Side-chain replacements in a minibinder against a lactococcin 972 family bacteriocin

The target was a lactococcin 972 family bacteriocin from Micrococcales.

Target sequence: MNIRRTVAGVILALSLASSGGAAAMAASIVPAEGGVWNYGVSAGVHLYSDYFNQNKCHGTSTQNDWGSSSSPNVAANSWANNSQPTTKFQNNRAYYRVC

Starting minibinder sequence: GNKKLSAKERLTIFQLKDLFDYKFGKKNKRTRRLARRTIRFLERNPKKAIRFKKRLEKRPLRKMSRRRLRRLMRRLKA

Modelled complex:
């Protein structure tokens, strides 16, 4: 078994089938590790994942058919922001992490 | 004459510009130049931009090289 990079915390990857258009499947949740995690597909053009945590250093990342992208780790009480291009609503994944 | 782009054509060109910046923006000058020339061609040929996007989506490229970009462009210009 090859060791894949393990993402700390819960992976809430949503592949949402929508009827199309500019309908972004935005989500905002409070992870078990605290803070606020916002992710989705904006305007059919960007896959984003933004994570704020007031107590822990943290980061966020995305993945789709075009590649992956990751924020640096950031200090508590700041936003980790990350986005990458997408061309469709399917096969987009977002991740958060704590350090 | 001036031709009004459809909403789908405008979205497609915007998506491809953003994707190309993501895939090629940090490559050498020759590759970035080819990417820009490709985008300009697709802007002038918006129906071909739609076909180009569909071809990319059928075989998503984890790695998109200058050689593959040139091959795709040859097929569109033929």

All structures and binding effects described here came from computation rather than measurement.

The first trial put serine in place of Tyr22, a residue of the binder's first helix that lay against target Trp66, Gln84 and Pro85 and hydrogen-bonded to the Ser68 backbone. The modelled interaction became much weaker. No reliable binding arrangement emerged, probably because serine could not cover the surface under the ring.

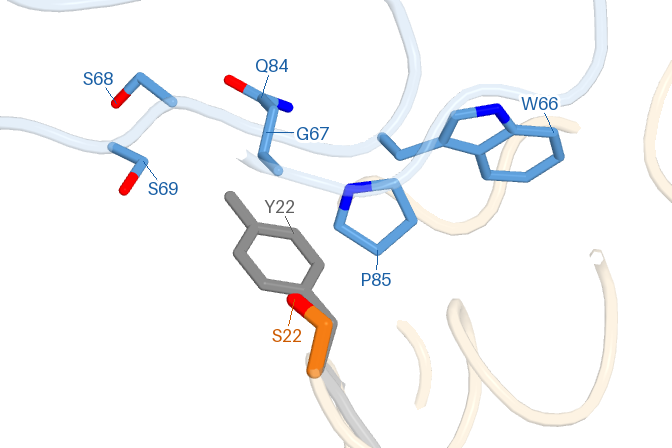
Serine (orange) in place of Tyr22 (gray), overlaid on the earlier pose, with target residues including Trp66, Gln84 and Pro85 in blue. Only one of the repeated predictions is pictured each time, with dashes for its possible hydrogen bonds; some don't hold up in repeat predictions, and the text doesn't count them.

Arginine was tried in place of Gln15, which reached from the same helix to touch target Thr87 and hydrogen-bond to the Gly44 backbone. This was predicted to be very harmful. The binder could not be placed with confidence, suggesting that the longer, charged side chain could not reproduce glutamine's fit.

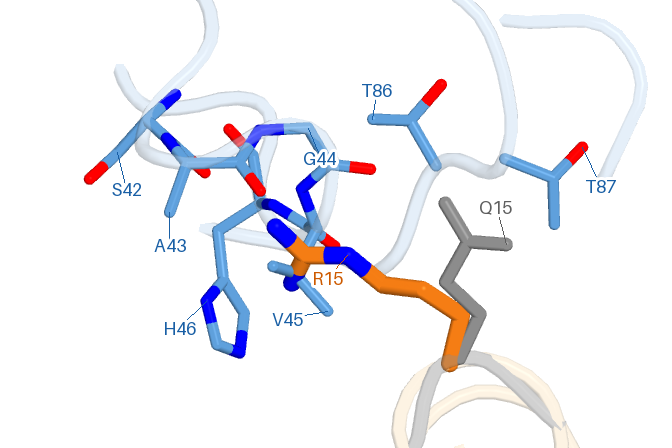
Arginine in place of Gln15, overlaid on the earlier pose near target Gly44 and Thr87.

The next variant had methionine in place of Glu57 and glutamate in place of Leu61. Glu57, in the third helix, rested on target Trp66 and hydrogen-bonded to Thr87, while loop residue Leu61 grazed target Asp65 and Trp66. The pair badly underperformed in silico. Its placement was uncertain, and either a lost hydrogen bond or new negative charge near Asp65 could have been responsible.

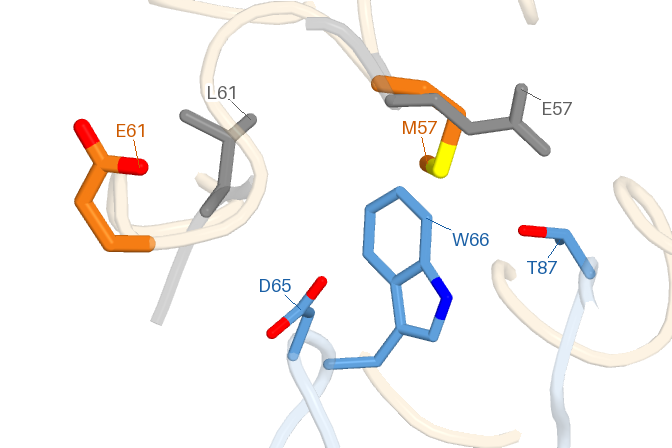
Methionine in place of Glu57 and glutamate in place of Leu61, overlaid on the earlier pose near target Asp65, Trp66 and Thr87.

Isoleucine went in place of Lys23, a first-helix residue hydrogen-bonded to the backbone of target Trp66. The replacement was expected to hurt greatly. No dependable complex formed in the model. Isoleucine's side chain cannot make that bond and presumably offered no compensating packing.

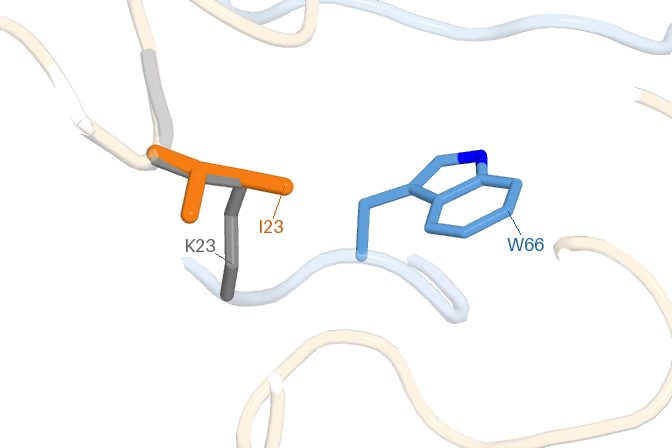
Isoleucine in place of Lys23, overlaid on the earlier pose beside target Trp66.

Threonine was introduced in place of both Asp18 and Glu57. Asp18, in the first helix, touched target Pro85 and hydrogen-bonded to His46, while Glu57 engaged target Trp66 and Thr87. The modelled interaction weakened sharply. With no trustworthy structure, the two effects could not be separated.

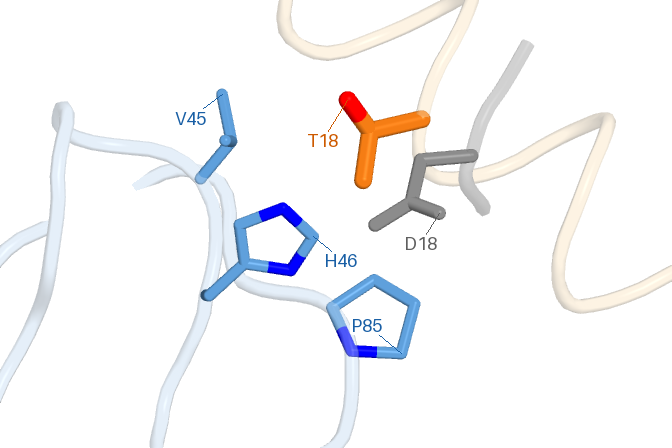
Threonine in place of Asp18, near target Val45, His46 and Pro85.

Tyrosine in place of Leu11 was combined with serine in place of Thr31. Leu11, in the first helix, brushed target Ala43 and Val45, whereas Thr31, in the second, had no lasting target contact. Together they were predicted to be very harmful. The binding arrangement was unresolved, leaving crowding by tyrosine or a disturbed second helix as possible causes.

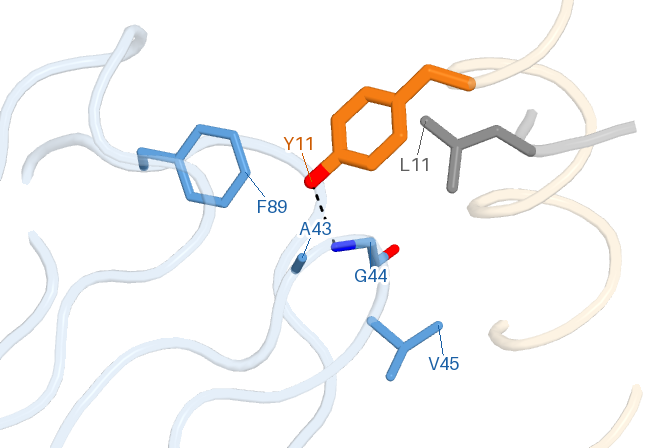
Tyrosine in place of Leu11, near target Ala43, Gly44 and Val45.

Another trial put tyrosine in place of Arg62, a loop residue in slight contact with target Asp65. The variant underperformed in silico, so the starting sequence remained the best design so far. No clear pose emerged, perhaps because a charge attraction to Asp65 was lost.

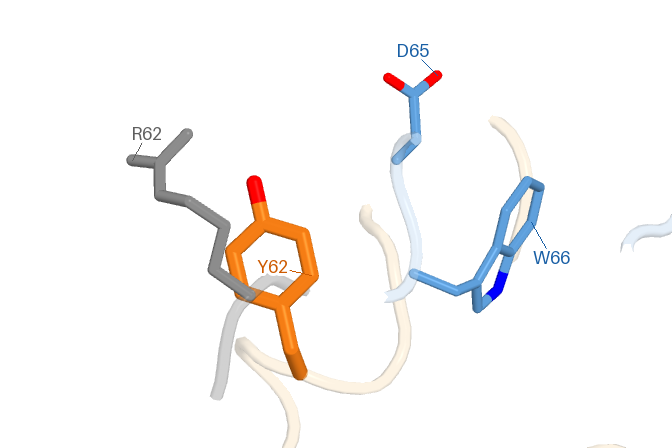
Tyrosine in place of Arg62, near target Asp65 and Trp66.

Tryptophan was then tested in place of Tyr22, which covered target Trp66, Gln84 and Pro85 and bonded to the Ser68 backbone. The modelled interaction became stronger, and the replacement was carried forward. Trp22 lacked that hydrogen bond but kept the packing and extended it to target Gly67 and Ser68, while binder Leu61 settled against target Trp66. The larger ring probably suited this patch, where small target residues leave room for a broad, flat group.

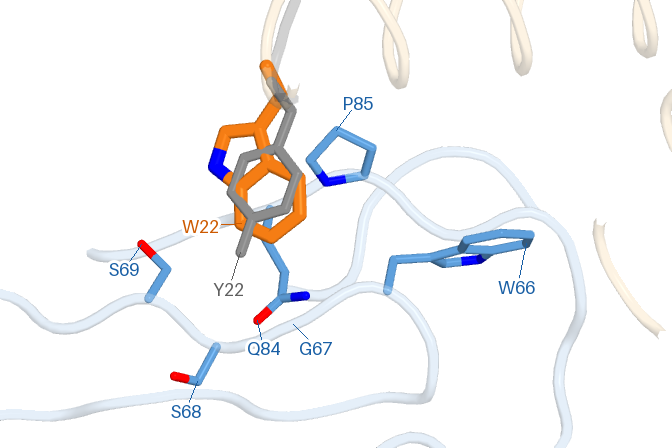
Tryptophan in place of Tyr22, near target Trp66, Gly67, Ser68, Gln84 and Pro85.

In this new background, tyrosine went in place of Glu57, which still touched target Trp66 and hydrogen-bonded to Thr87. This was expected to hurt severely. The binder had no well-defined position, suggesting that a bulky neutral ring could not stand in for the flexible, acidic side chain.

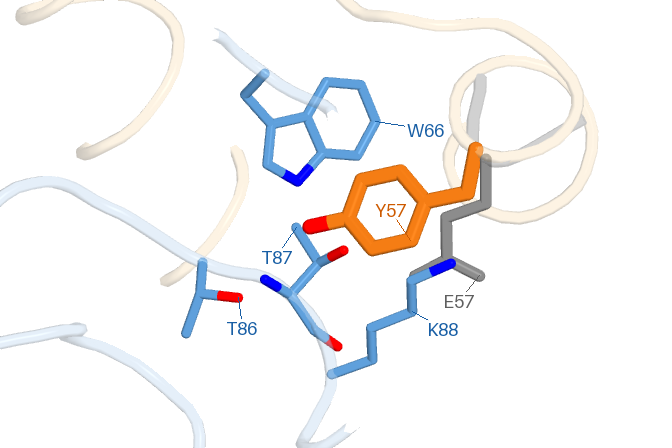
Tyrosine in place of Glu57, overlaid on the earlier pose near target Trp66 and Thr87.

Asparagine was tried in place of Arg62, which now lay against target Asp65 and hydrogen-bonded to the backbones of Asn64 and Asp65. The replacement was predicted to be harmful. Asn62 only skimmed the target from Asn64 to Gly67, probably lacking arginine's reach and positive charge.

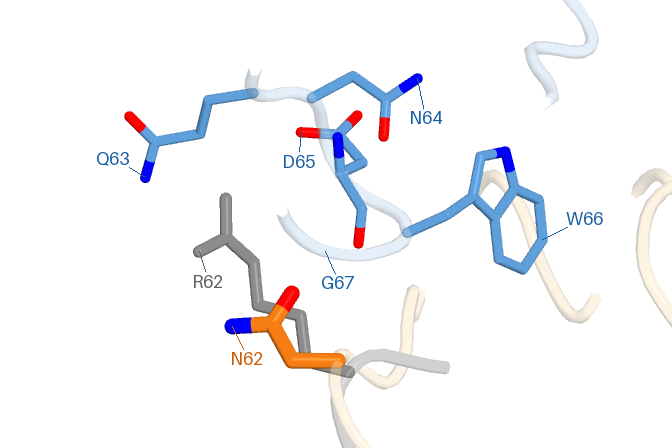
Asparagine in place of Arg62, near target Asn64, Asp65 and Trp66.

Leucine in place of Phe14 was paired with proline in place of Leu61. Phe14, in the first helix, had rested on target Val45, and Leu61 on target Trp66. The variant outperformed the best design so far in silico, and both replacements were kept. Leu14 made no consistent contact and Pro61 only a light one with target Trp66, but binder Pro60 gained packing there. A stiffer loop may have helped, although the contacts did not clearly explain the gain and neither replacement was tested alone.

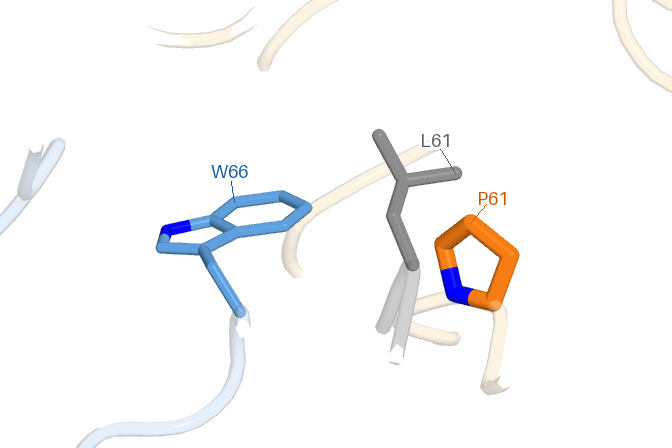
Proline in place of Leu61, beside target Trp66.

The following trial put phenylalanine in place of Trp22 and glutamate in place of Lys53. Trp22 spanned target Trp66 to Ser68, Gln84 and Pro85, and Lys53, in the third helix, leaned on target Thr87. A much weaker modelled interaction resulted. Phe22 missed target Ser68, and Glu53 scarcely reached Thr87. Binder Asp18 and Glu57 also lost their packing against target Val45 and Trp66, respectively. The smaller ring, the reversed charge or both may have loosened the interface.

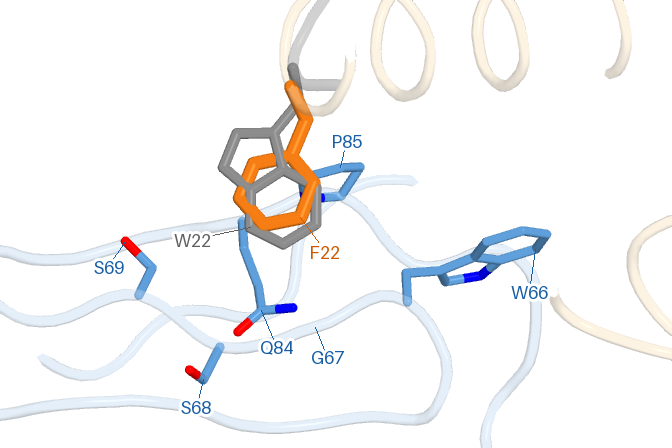
Phenylalanine in place of Trp22, near target Trp66, Ser68, Gln84 and Pro85.

Asparagine in place of Leu56 came together with tryptophan in place of Pro60. Leu56, in the third helix, and Pro60, in the following loop, both contacted target Trp66, and Pro60 also met Asp65. The combination was predicted to be highly harmful. It gave no reliable complex, possibly because added polarity or bulk disrupted the nonpolar surroundings of Trp66.

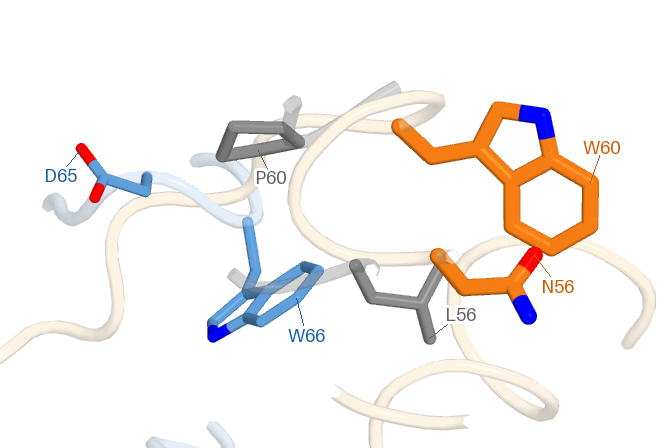
Asparagine in place of Leu56 and tryptophan in place of Pro60, overlaid on the earlier pose near target Asp65 and Trp66.

Arginine was put in place of Lys23, which bonded to the target's Trp66 backbone, along with alanine in place of Lys53, which touched target Thr87. This variant underperformed by a wide margin in silico. Arg23 kept the bond, but Ala53 had no regular contact. Binder Gln15 and Trp22 lost packing against target Thr87 and Ser68, respectively, although binder Leu11 gained contact with target Gly44. Thinner coverage of Thr87 was a plausible cause, but neither replacement was isolated.

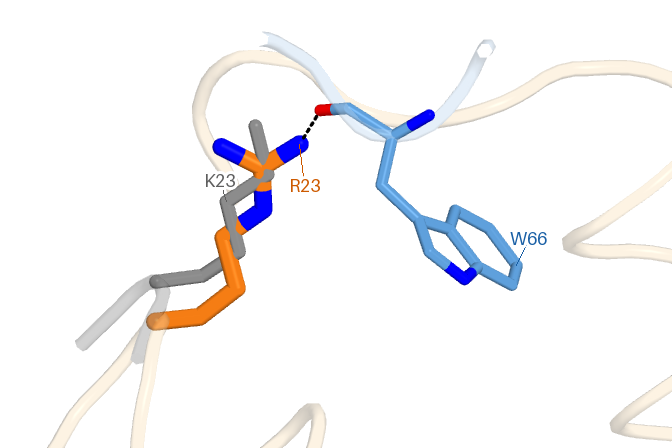
Arginine in place of Lys23, beside target Trp66.

Alanine in place of Asp18 was combined with phenylalanine in place of Lys23. Asp18 touched target Val45 and Pro85 and hydrogen-bonded to His46, and Lys23 bonded to the target's Trp66 backbone. The modelled interaction became much stronger, and both replacements were carried forward. Ala18 made only faint contacts, while Phe23 lay against target Trp66 and binder Trp22 exchanged its packing there for a backbone hydrogen bond. Binder Leu11 and Leu19 gained contacts with target Gly44 and Thr87, respectively. An aromatic ring may have supplied packing that isoleucine could not, and removing aspartate may have avoided the cost of burying a charge. The share of each was unknown.

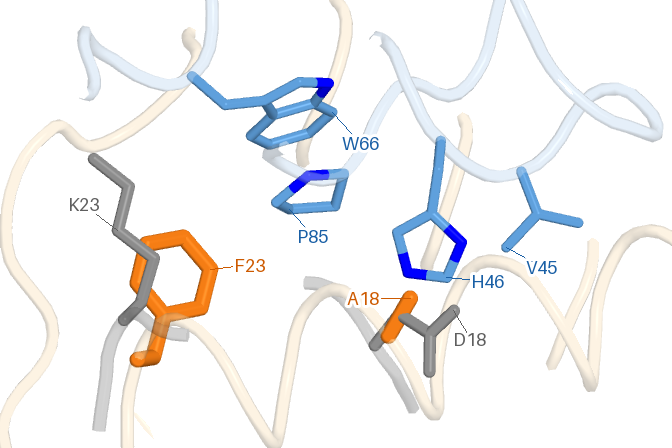
Alanine in place of Asp18 and phenylalanine in place of Lys23, near target Val45, His46, Trp66 and Pro85.

Serine went in place of both Leu11 and Trp22. Leu11 touched target Gly44, while Trp22 bonded to the target's Trp66 backbone and covered Gly67, Ser69, Gln84 and Pro85. The pair was expected to hurt greatly. The binder's position became uncertain, as it had with Ser22 alone, so losing the ring was probably sufficient.

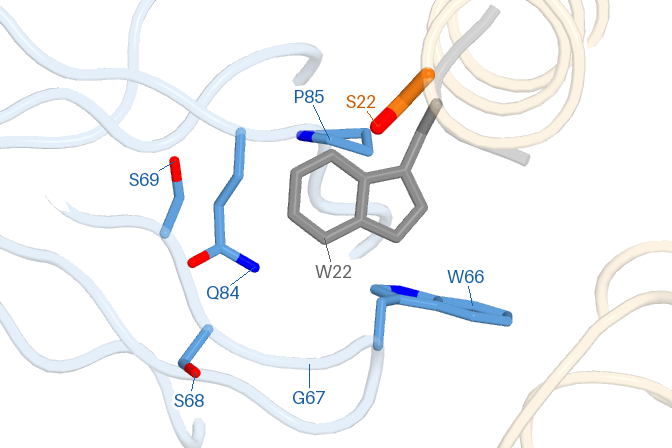
Serine in place of Trp22, overlaid on the earlier pose near target Trp66, Gly67, Gln84 and Pro85.

Lysine in place of Leu14 accompanied arginine in place of Lys27. Leu14 grazed target Val45, and loop residue Lys27 had no persistent target contact. The pair was predicted to be harmless but offered no clear gain and was not kept. Contacts at both positions stayed the same, suggesting that neither contributed much.

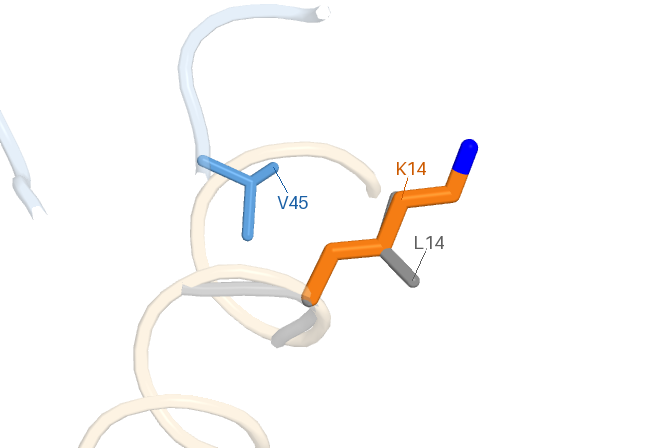
Lysine in place of Leu14, beside target Val45.

Serine was tested in place of Ala18, which lightly touched target Val45, His46 and Pro85. The modelled interaction was essentially unchanged, and alanine was retained. Ser18 restored a hydrogen bond to target His46, so that bond appeared to add little net benefit.

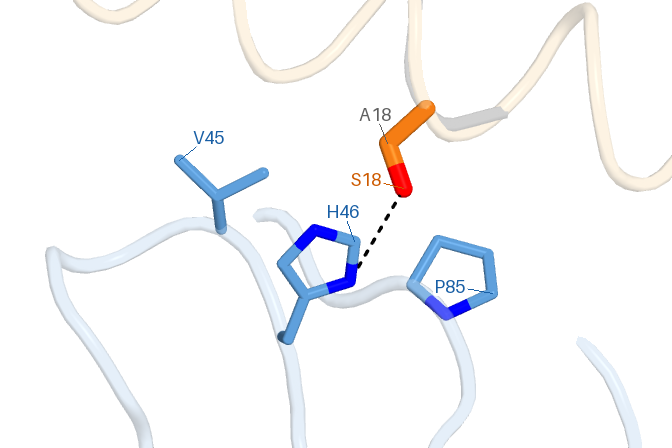
Serine in place of Ala18, near target Val45, His46 and Pro85.

The best design overall carried Leu14, Ala18, Trp22, Phe23 and Pro61. It far outperformed the start in silico, and its interface was predicted with confidence.

Final sequence: GNKKLSAKERLTILQLKALFDWFFGKKNKRTRRLARRTIRFLERNPKKAIRFKKRLEKRPPRKMSRRRLRRLMRRLKA

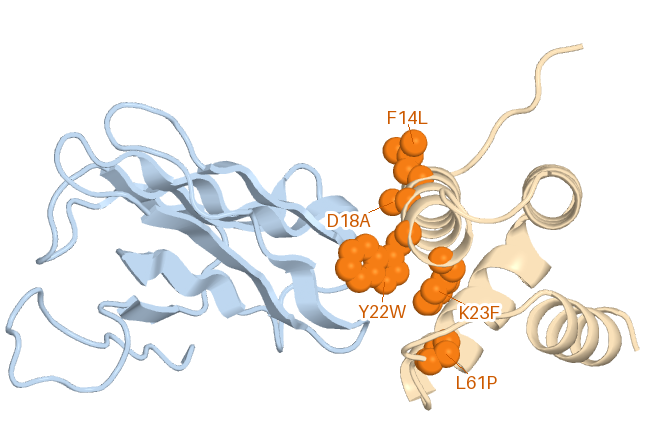
The final complex, with the target pale blue, the binder pale orange and side chains that differ from the start as orange spheres.

The predictions favored a binder that surrounded target Trp66 with nonpolar side chains: leucines at binder positions 19 and 56, phenylalanine at 23, and prolines at 60 and 61. Phe23 and Pro61 were supported only alongside Ala18 and Leu14, respectively. Binder position 22 did best with tryptophan spread over target Gly67, Gln84 and Pro85, and a small neutral residue sufficed at 18. The favored polar residues were binder Gln15, Lys53 and Glu57 around target Thr87, and binder Arg62 near target Asp65. The predictions argued against serine at 22, arginine at 15, isoleucine at 23, tyrosine at 57, and tyrosine or asparagine at 62. On the weaker evidence of paired replacements, they also discouraged disturbing Leu11, Lys53, Leu56 or Pro60.